# Side-chain edits in a minibinder against a Ner winged helix-turn-helix protein

The target was a Ner winged helix-turn-helix DNA-binding domain-containing protein from Pseudomonadota, or possibly one domain of it.

Target sequence: MKNTREDWHPADIIAAIRKKGSTLTALSRDSGLGASTLSNTLSRRWPKGELIIATMIGVPAWEIWPSRYYNANGELVVPKLRPPKAEA

Starting sequence of the 94-residue minibinder: GKRELLKELERLAPLLSPEVAKDVRKAIKTMRKFVKAVGDLKKYLRLREKFMLHFIAAVKKSNERDLKVMYGVAERFVMLFRMLEKEIEEIQSQ

The predicted pose of the binder on its target:
């Protein structure tokens, strides 16, 4: 199997934030967002939210979400803010 | 080491938009205080909160070009945090 890394479970991400003395809700508010907004990062790709969470935890974003940061060749790819529209 | 990572962060900051760079430089200053305060748990928690305030401000202000640089910035801050936390664990395990 080529994929040797799996994304962290959302519960593990939440626990890691709490271990650092914060909560996902507090971090979301400190980011100037609604209390639940940063939690969207747990289910959807959002580079800014990923950077905030990863830095709070002290782990690179590509370690937490390998599926969002590695292409099929196993190469690390920085996400674009404007992904290509449609391909079909 | 830590000193080299901090120097690399200082070299990355000018590549950012001025407002983003300002917040990154504040985050770097806070990280330098971390390096000096390793082993003081109360100070560590307070400095981590202050660091995140500045880092979040920088991320929020980032445009597409800034964001690419910010991944490099974040990587170096993460490396510093890992080094500091390893030192804290070693102190606490004594």

All structures and binding outcomes described here were predicted rather than measured.

## 1. F to M at position 55

The variant with F to M at position 55 was predicted to bind worse than the starting design. In binder helix 3, F55 had rested against the target's T55, and methionine did too. Since the partner was unchanged, a flat aromatic ring may have covered this surface better than a flexible chain. The starting sequence remained the working design.

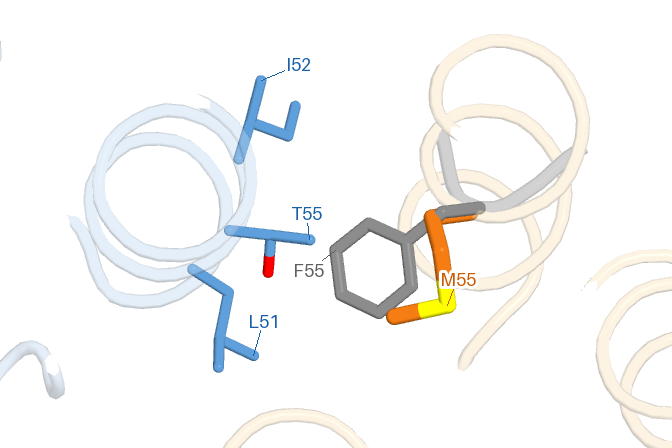
F to M at position 55, with the old side chain in gray, the new one in orange, and target residues L51, I52 and T55 in blue. Throughout, dashed lines are the polar contacts of just the one model drawn; the text counts only contacts that most of the models share.

## 2. F to N at position 81

With F to N at position 81, binding was expected to be on par with the working design. Both residues, in binder helix 4, only grazed the target's T55, while the binder's F55 picked up a contact with the target's L51. Position 81 seemed too peripheral to need a hydrophobic side chain. The edit was not kept.

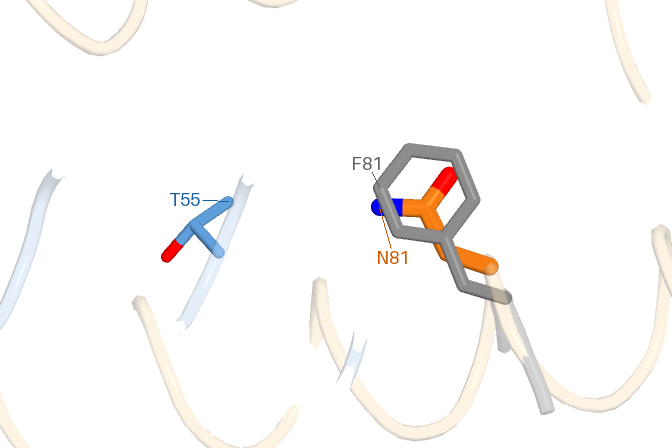
F to N at position 81, beside the target's T55.

## 3. V to I at position 69

When modelled, V to I at position 69 looked neutral for binding. Neither side chain at this helix 4 position held a lasting contact with the target, so the added carbon presumably had nothing to engage. Valine was retained.

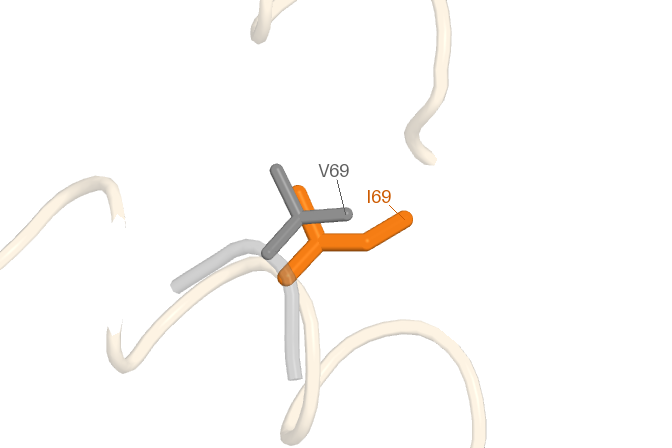
V to I at position 69, with no target residue near enough to be drawn.

## 4. E to D at position 75

According to the prediction, E to D at position 75 probably did not alter affinity. Glutamate in helix 4 lay against the target's W62, and aspartate preserved both the contact and the negative charge despite its shorter reach. The working design kept E75.

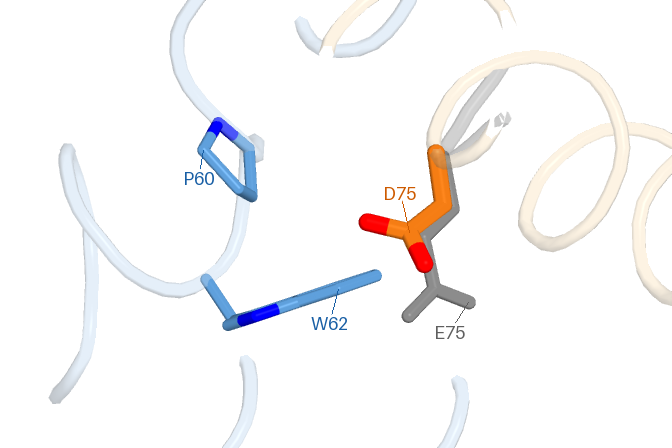
E to D at position 75, with the target's P60 and W62.

## 5. F to R at position 55

The design carrying F to R at position 55 was predicted to bind far worse, and was discarded. Phenylalanine had covered the target's T55, but the arginine variant could not be placed reliably on the target, leaving its contacts unknown. One plausible cause was the cost of burying a charge where a nonpolar ring had been.

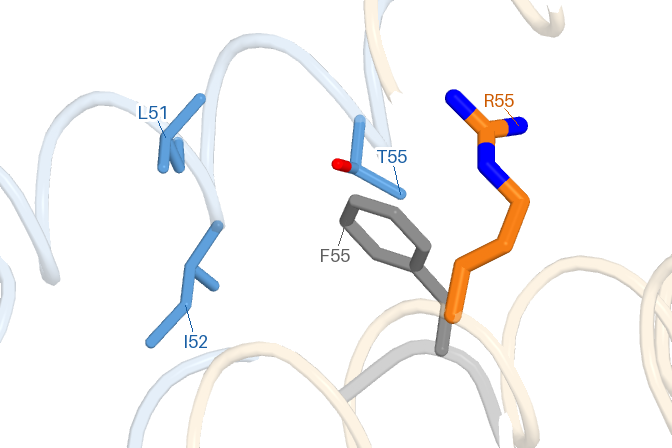
F to R at position 55, with the target's L51, I52 and T55.

## 6. K to F at position 68

K to F at position 68 was expected to leave binding level with the working design. The helix 4 lysine had only brushed the target's V78, whereas phenylalanine lay against the target's loop residues P79 and K80. This added contact brought no evident benefit, and the edit was set aside.

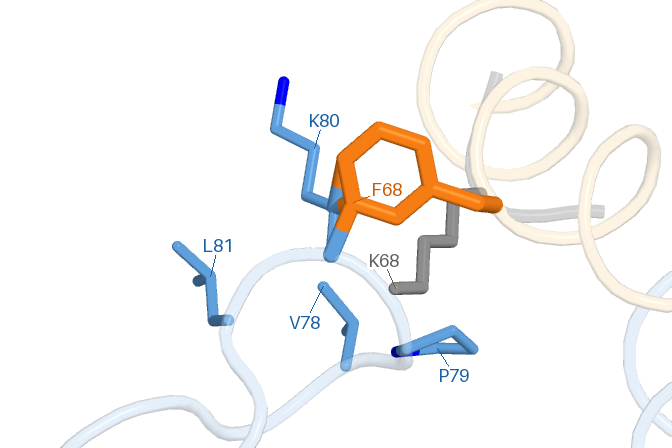
K to F at position 68, alongside the target's V78, P79, K80 and L81.

## 7. M to Y at position 70 and V to H at position 78

Modelled together, M to Y at position 70 and V to H at position 78 looked like a large setback for binding. Both sat in helix 4. Tyrosine, like methionine, scarcely reached the target's L51. Histidine kept valine's contacts with the target's G58, V59 and P60, and extended to its T55. A polar ring may have suited that loop poorly, or tyrosine may have been too bulky, but the effects could not be separated. Neither edit was kept.

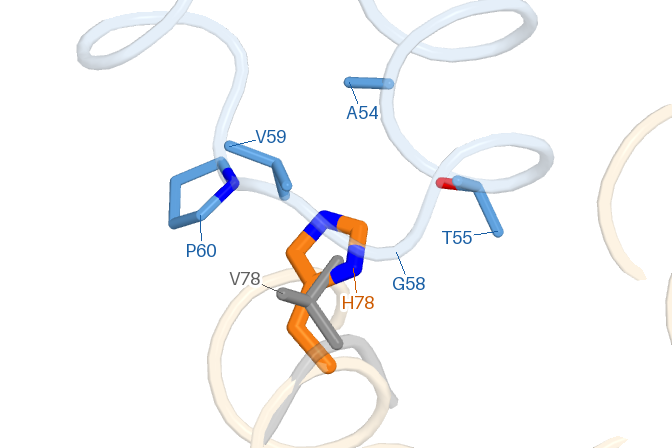
V to H at position 78, with the target's A54, T55, G58, V59 and P60.

## 8. L to K at position 45

The computed affinity was essentially unchanged by L to K at position 45. Leucine in helix 3 had made glancing contact with the target's K20, and lysine had no consistent partner. There was apparently little to lose here, and L45 stayed.

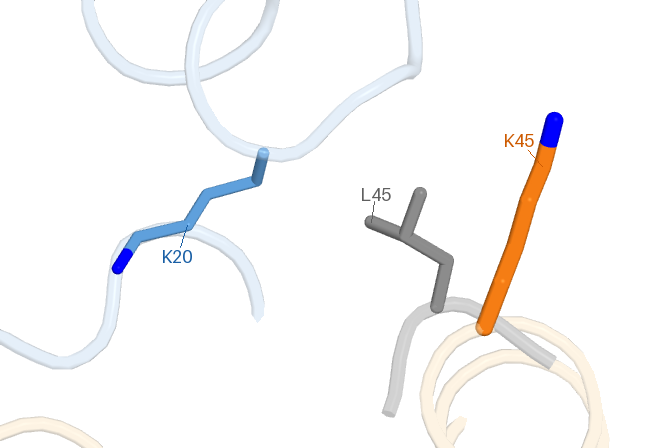
L to K at position 45, near the target's K20.

## 9. A to H at position 74

The variant with A to H at position 74 was predicted to bind better than the working design. Alanine in helix 4 had hardly reached the target's L51 and T55. Histidine fitted against the target's L51, A54, T55, P60 and W62, forming hydrogen bonds to T55 and the backbone of A61. The binder's F55 also gained contact with the target's L51. The imidazole ring probably filled an underused hollow while satisfying polar groups within it. The edit entered the working design.

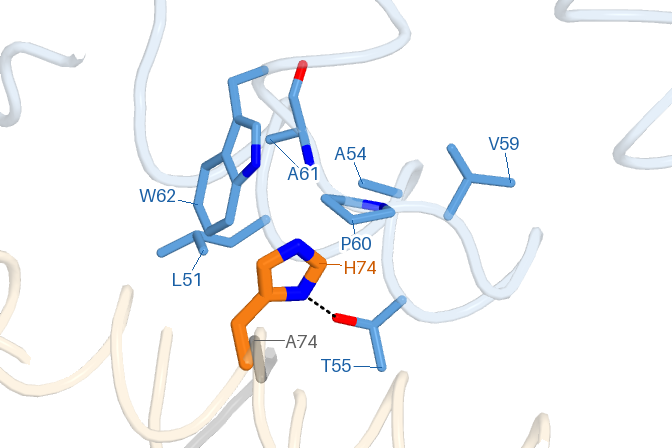
A to H at position 74, among the target's L51, A54, T55, V59, P60, A61 and W62.

## 10. F to Y at position 55

With F to Y at position 55, binding was expected to match the new working design. Tyrosine stayed against the target's T55 and added a hydrogen bond to it, but lost contact with the target's L51. The binder's E64 also parted from the target's L81. Gains and losses may have cancelled, and phenylalanine was retained.

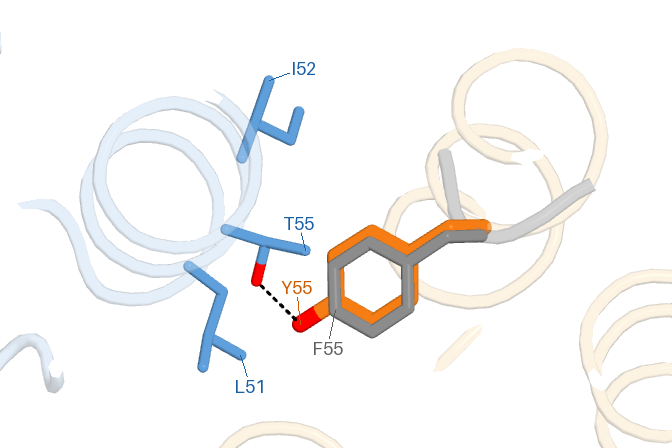
F to Y at position 55, with the target's L51, I52 and T55.

## 11. E to R at position 49 and R to Q at position 82

In the modelled complex, E to R at position 49 with R to Q at position 82 appeared to improve binding. In helix 3, E49 had lacked a stable partner, whereas arginine formed a salt bridge with the target's D30. The binder's L53 and I56 also settled against that aspartate. In helix 4, position 82 exchanged a salt bridge with the target's E63 for a hydrogen bond to the backbone of its G58. Either edit could have supplied the gain, and both were carried forward.

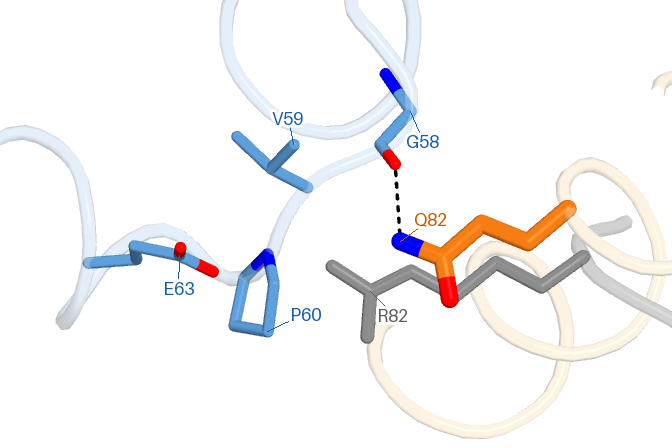
R to Q at position 82, with the target's G58, V59, P60 and E63.

## 12. R to K at position 49

By prediction, R to K at position 49 probably left affinity where it was. Lysine kept the positive charge but lost the salt bridge to the target's D30, suggesting that the bridge was dispensable. The preceding gain may instead have come from Q82, or from removing a negative charge near that aspartate. R49 remained in the working design.

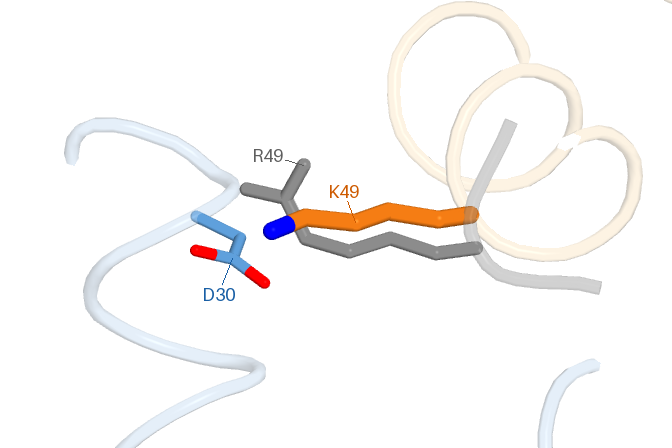
R to K at position 49, near the target's D30.

## 13. F to L at position 81

The design with F to L at position 81 was predicted to bind about as well as the working design. Phenylalanine had skimmed the target's T55, and leucine touched the target's T55 and G58 just as lightly. As with asparagine, the position seemed to contribute little, and the edit was not adopted.

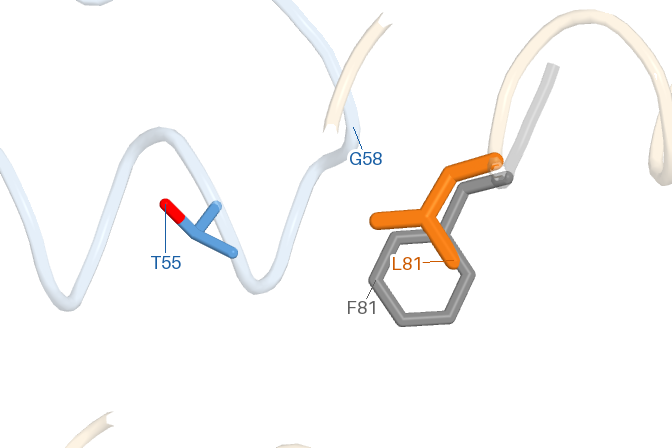
F to L at position 81, beside the target's T55 and G58.

## 14. K to M at position 60

K to M at position 60 was expected to give stronger binding than the working design. Near the end of helix 3, lysine had lain against the target's S31 and hydrogen-bonded to its backbone. Methionine gave up that bond but contacted both S31 and L33 of the target, while its own backbone kept the hydrogen bond to the target's K48. An uncharged, nonpolar chain probably suited the neighbouring leucine better. The edit was carried forward.

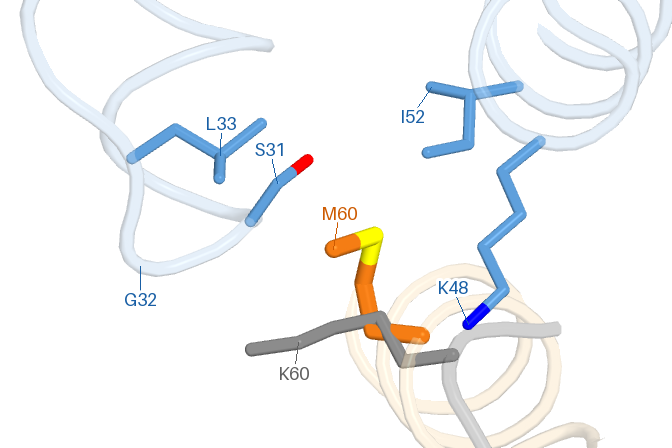
K to M at position 60, with the target's S31, G32, L33, K48 and I52.

## 15. F to L at position 55 and Y to R at position 71

When modelled, F to L at position 55 with Y to R at position 71 appeared to weaken binding. Leucine still met the target's T55 but no longer its L51. In helix 4, Y71 had nestled among the target's L51, Y69, V78 and P79, with a hydrogen bond to Y69; arginine reached only the target's W62 and V78. A new contact between the binder's M60 and the target's I52 did not compensate. Losing either aromatic ring could have been responsible, and both edits were dropped.

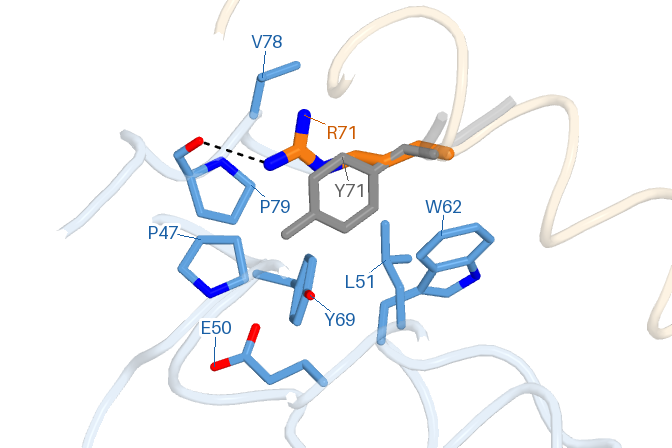
Y to R at position 71, with the target's P47, E50, L51, W62, Y69, V78 and P79.

## 16. L to M at position 67

The computed affinity was about the same after L to M at position 67. Leucine in helix 4 had leaned on the target's K48, and methionine spread to its P47 and L51 as well. The binder's K68 also gained the target's K80. However, the binder's V59 lost the target's L51, and the binder's Y71 lost its hydrogen bond to the target's Y69. Contact seemed merely redistributed, and L67 was kept.

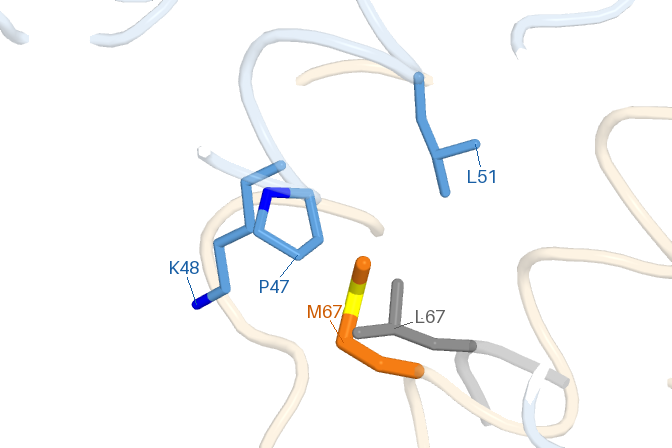
L to M at position 67, with the target's P47, K48 and L51.

## 17. V to Y at position 59

The variant with V to Y at position 59 was predicted to bind far worse than the working design. Valine in helix 3 had fitted against K48, L51 and I52 on a target helix, and tyrosine lost the contact with I52. The size of the penalty suggested that the large ring did not fit a space suited to a compact side chain. Valine was retained.

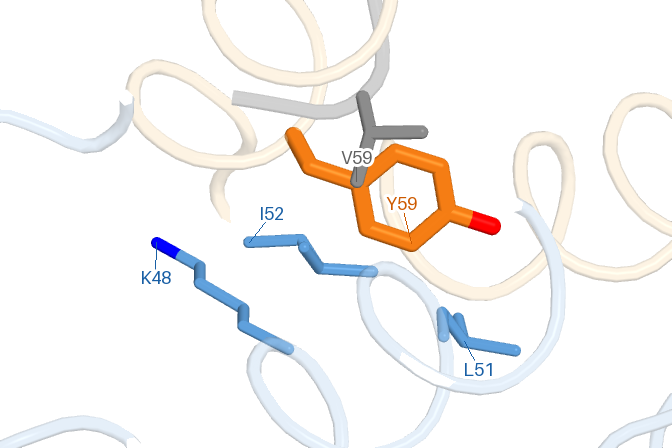
V to Y at position 59, with the target's K48, L51 and I52.

## 18. F to W at position 55 and I to A at position 56

With F to W at position 55 and I to A at position 56, binding was expected to be comparable to the working design. Tryptophan kept the contacts with the target's L51 and T55, adding hydrogen bonds to T55 and the L51 backbone. Beside it in helix 3, alanine kept isoleucine's contacts with the target's S31 and I52 but lost D30.

Elsewhere, the binder's R48 met the target's K20, and the binder's M52 and M60 met the target's I52, with M60 leaving the target's S31. The larger ring may have offset its smaller neighbour, or both edits may have been neutral. Neither was adopted.

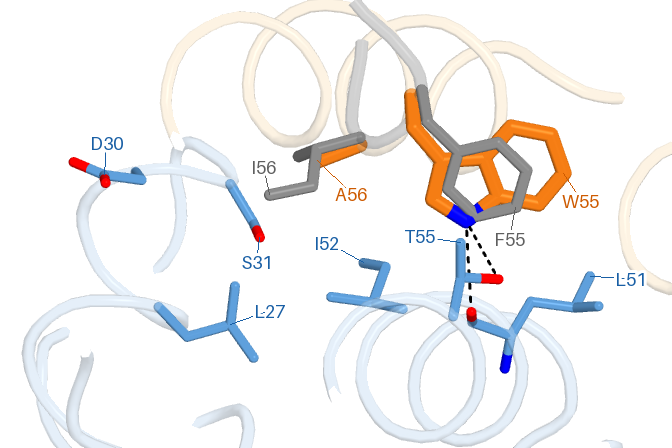
F to W at position 55 and I to A at position 56, with the target's L27, D30, S31, L51, I52 and T55.

## 19. F to Q at position 55 and H to N at position 74

Modelled as a pair, F to Q at position 55 and H to N at position 74 looked detrimental to binding. Glutamine lost the target's L51 and only grazed its T55. Asparagine kept contact with the target's L51 and the hydrogen bond to T55, but gave up histidine's broader packing and its bond to the target's A61 backbone. The binder's M60 gained the target's I52. Both amides seemed to cover less surface than the rings they replaced, though neither could be blamed alone. The edits were rejected.

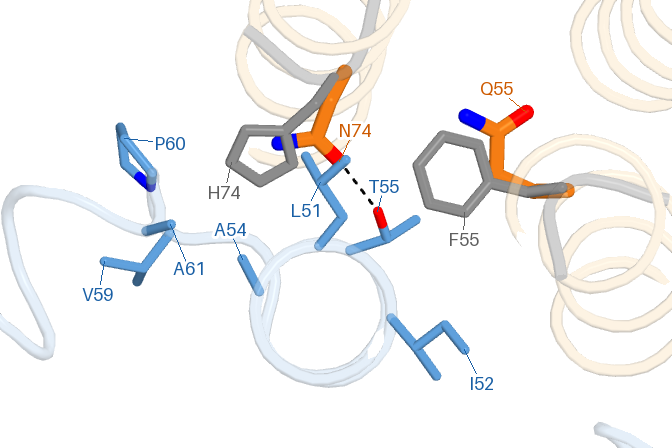
H to N at position 74 and F to Q at position 55, with the target's L51, I52, A54, T55, V59, P60 and A61.

## The final design and what the predictions favored

Design 14 ranked best overall and was predicted to bind far better than the start, with a confidently modelled interface. It combined E to R at position 49, K to M at position 60, A to H at position 74 and R to Q at position 82.

Final sequence: GKRELLKELERLAPLLSPEVAKDVRKAIKTMRKFVKAVGDLKKYLRLRRKFMLHFIAAVMKSNERDLKVMYGVHERFVMLFQMLEKEIEEIQSQ

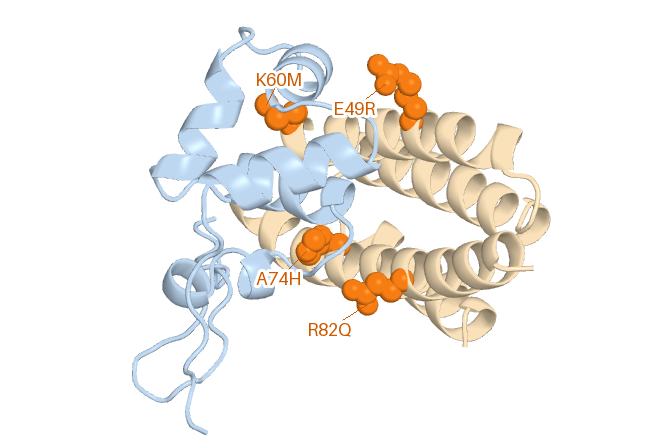
The whole final complex, with the target in pale blue, the binder in pale orange, and side chains that differ from the start as orange spheres.

The predictions favored a binder whose helices 3 and 4 closely covered the target helix bearing K48, L51, I52 and T55. At the centre, they preferred an aromatic ring at binder position 55, a compact valine at 59, and a histidine at 74 that combined packing with hydrogen bonds. Nonpolar methionine was preferred to lysine at 60, beside the target's L33. The binder's Y71 and V78 held broad contacts, although their importance was inferred only from paired edits. Likewise, a positive residue at 49 and glutamine at 82 were supported only in combination.

Binder positions 45, 67, 68, 69, 75 and 81 tolerated the edits tried, and extra contacts there brought no predicted gain. The clearest things to avoid were arginine at 55, a bulky ring at 59, and tyrosine at 70 paired with histidine at 78. More generally, every design without an aromatic ring at position 55 was predicted to bind less well.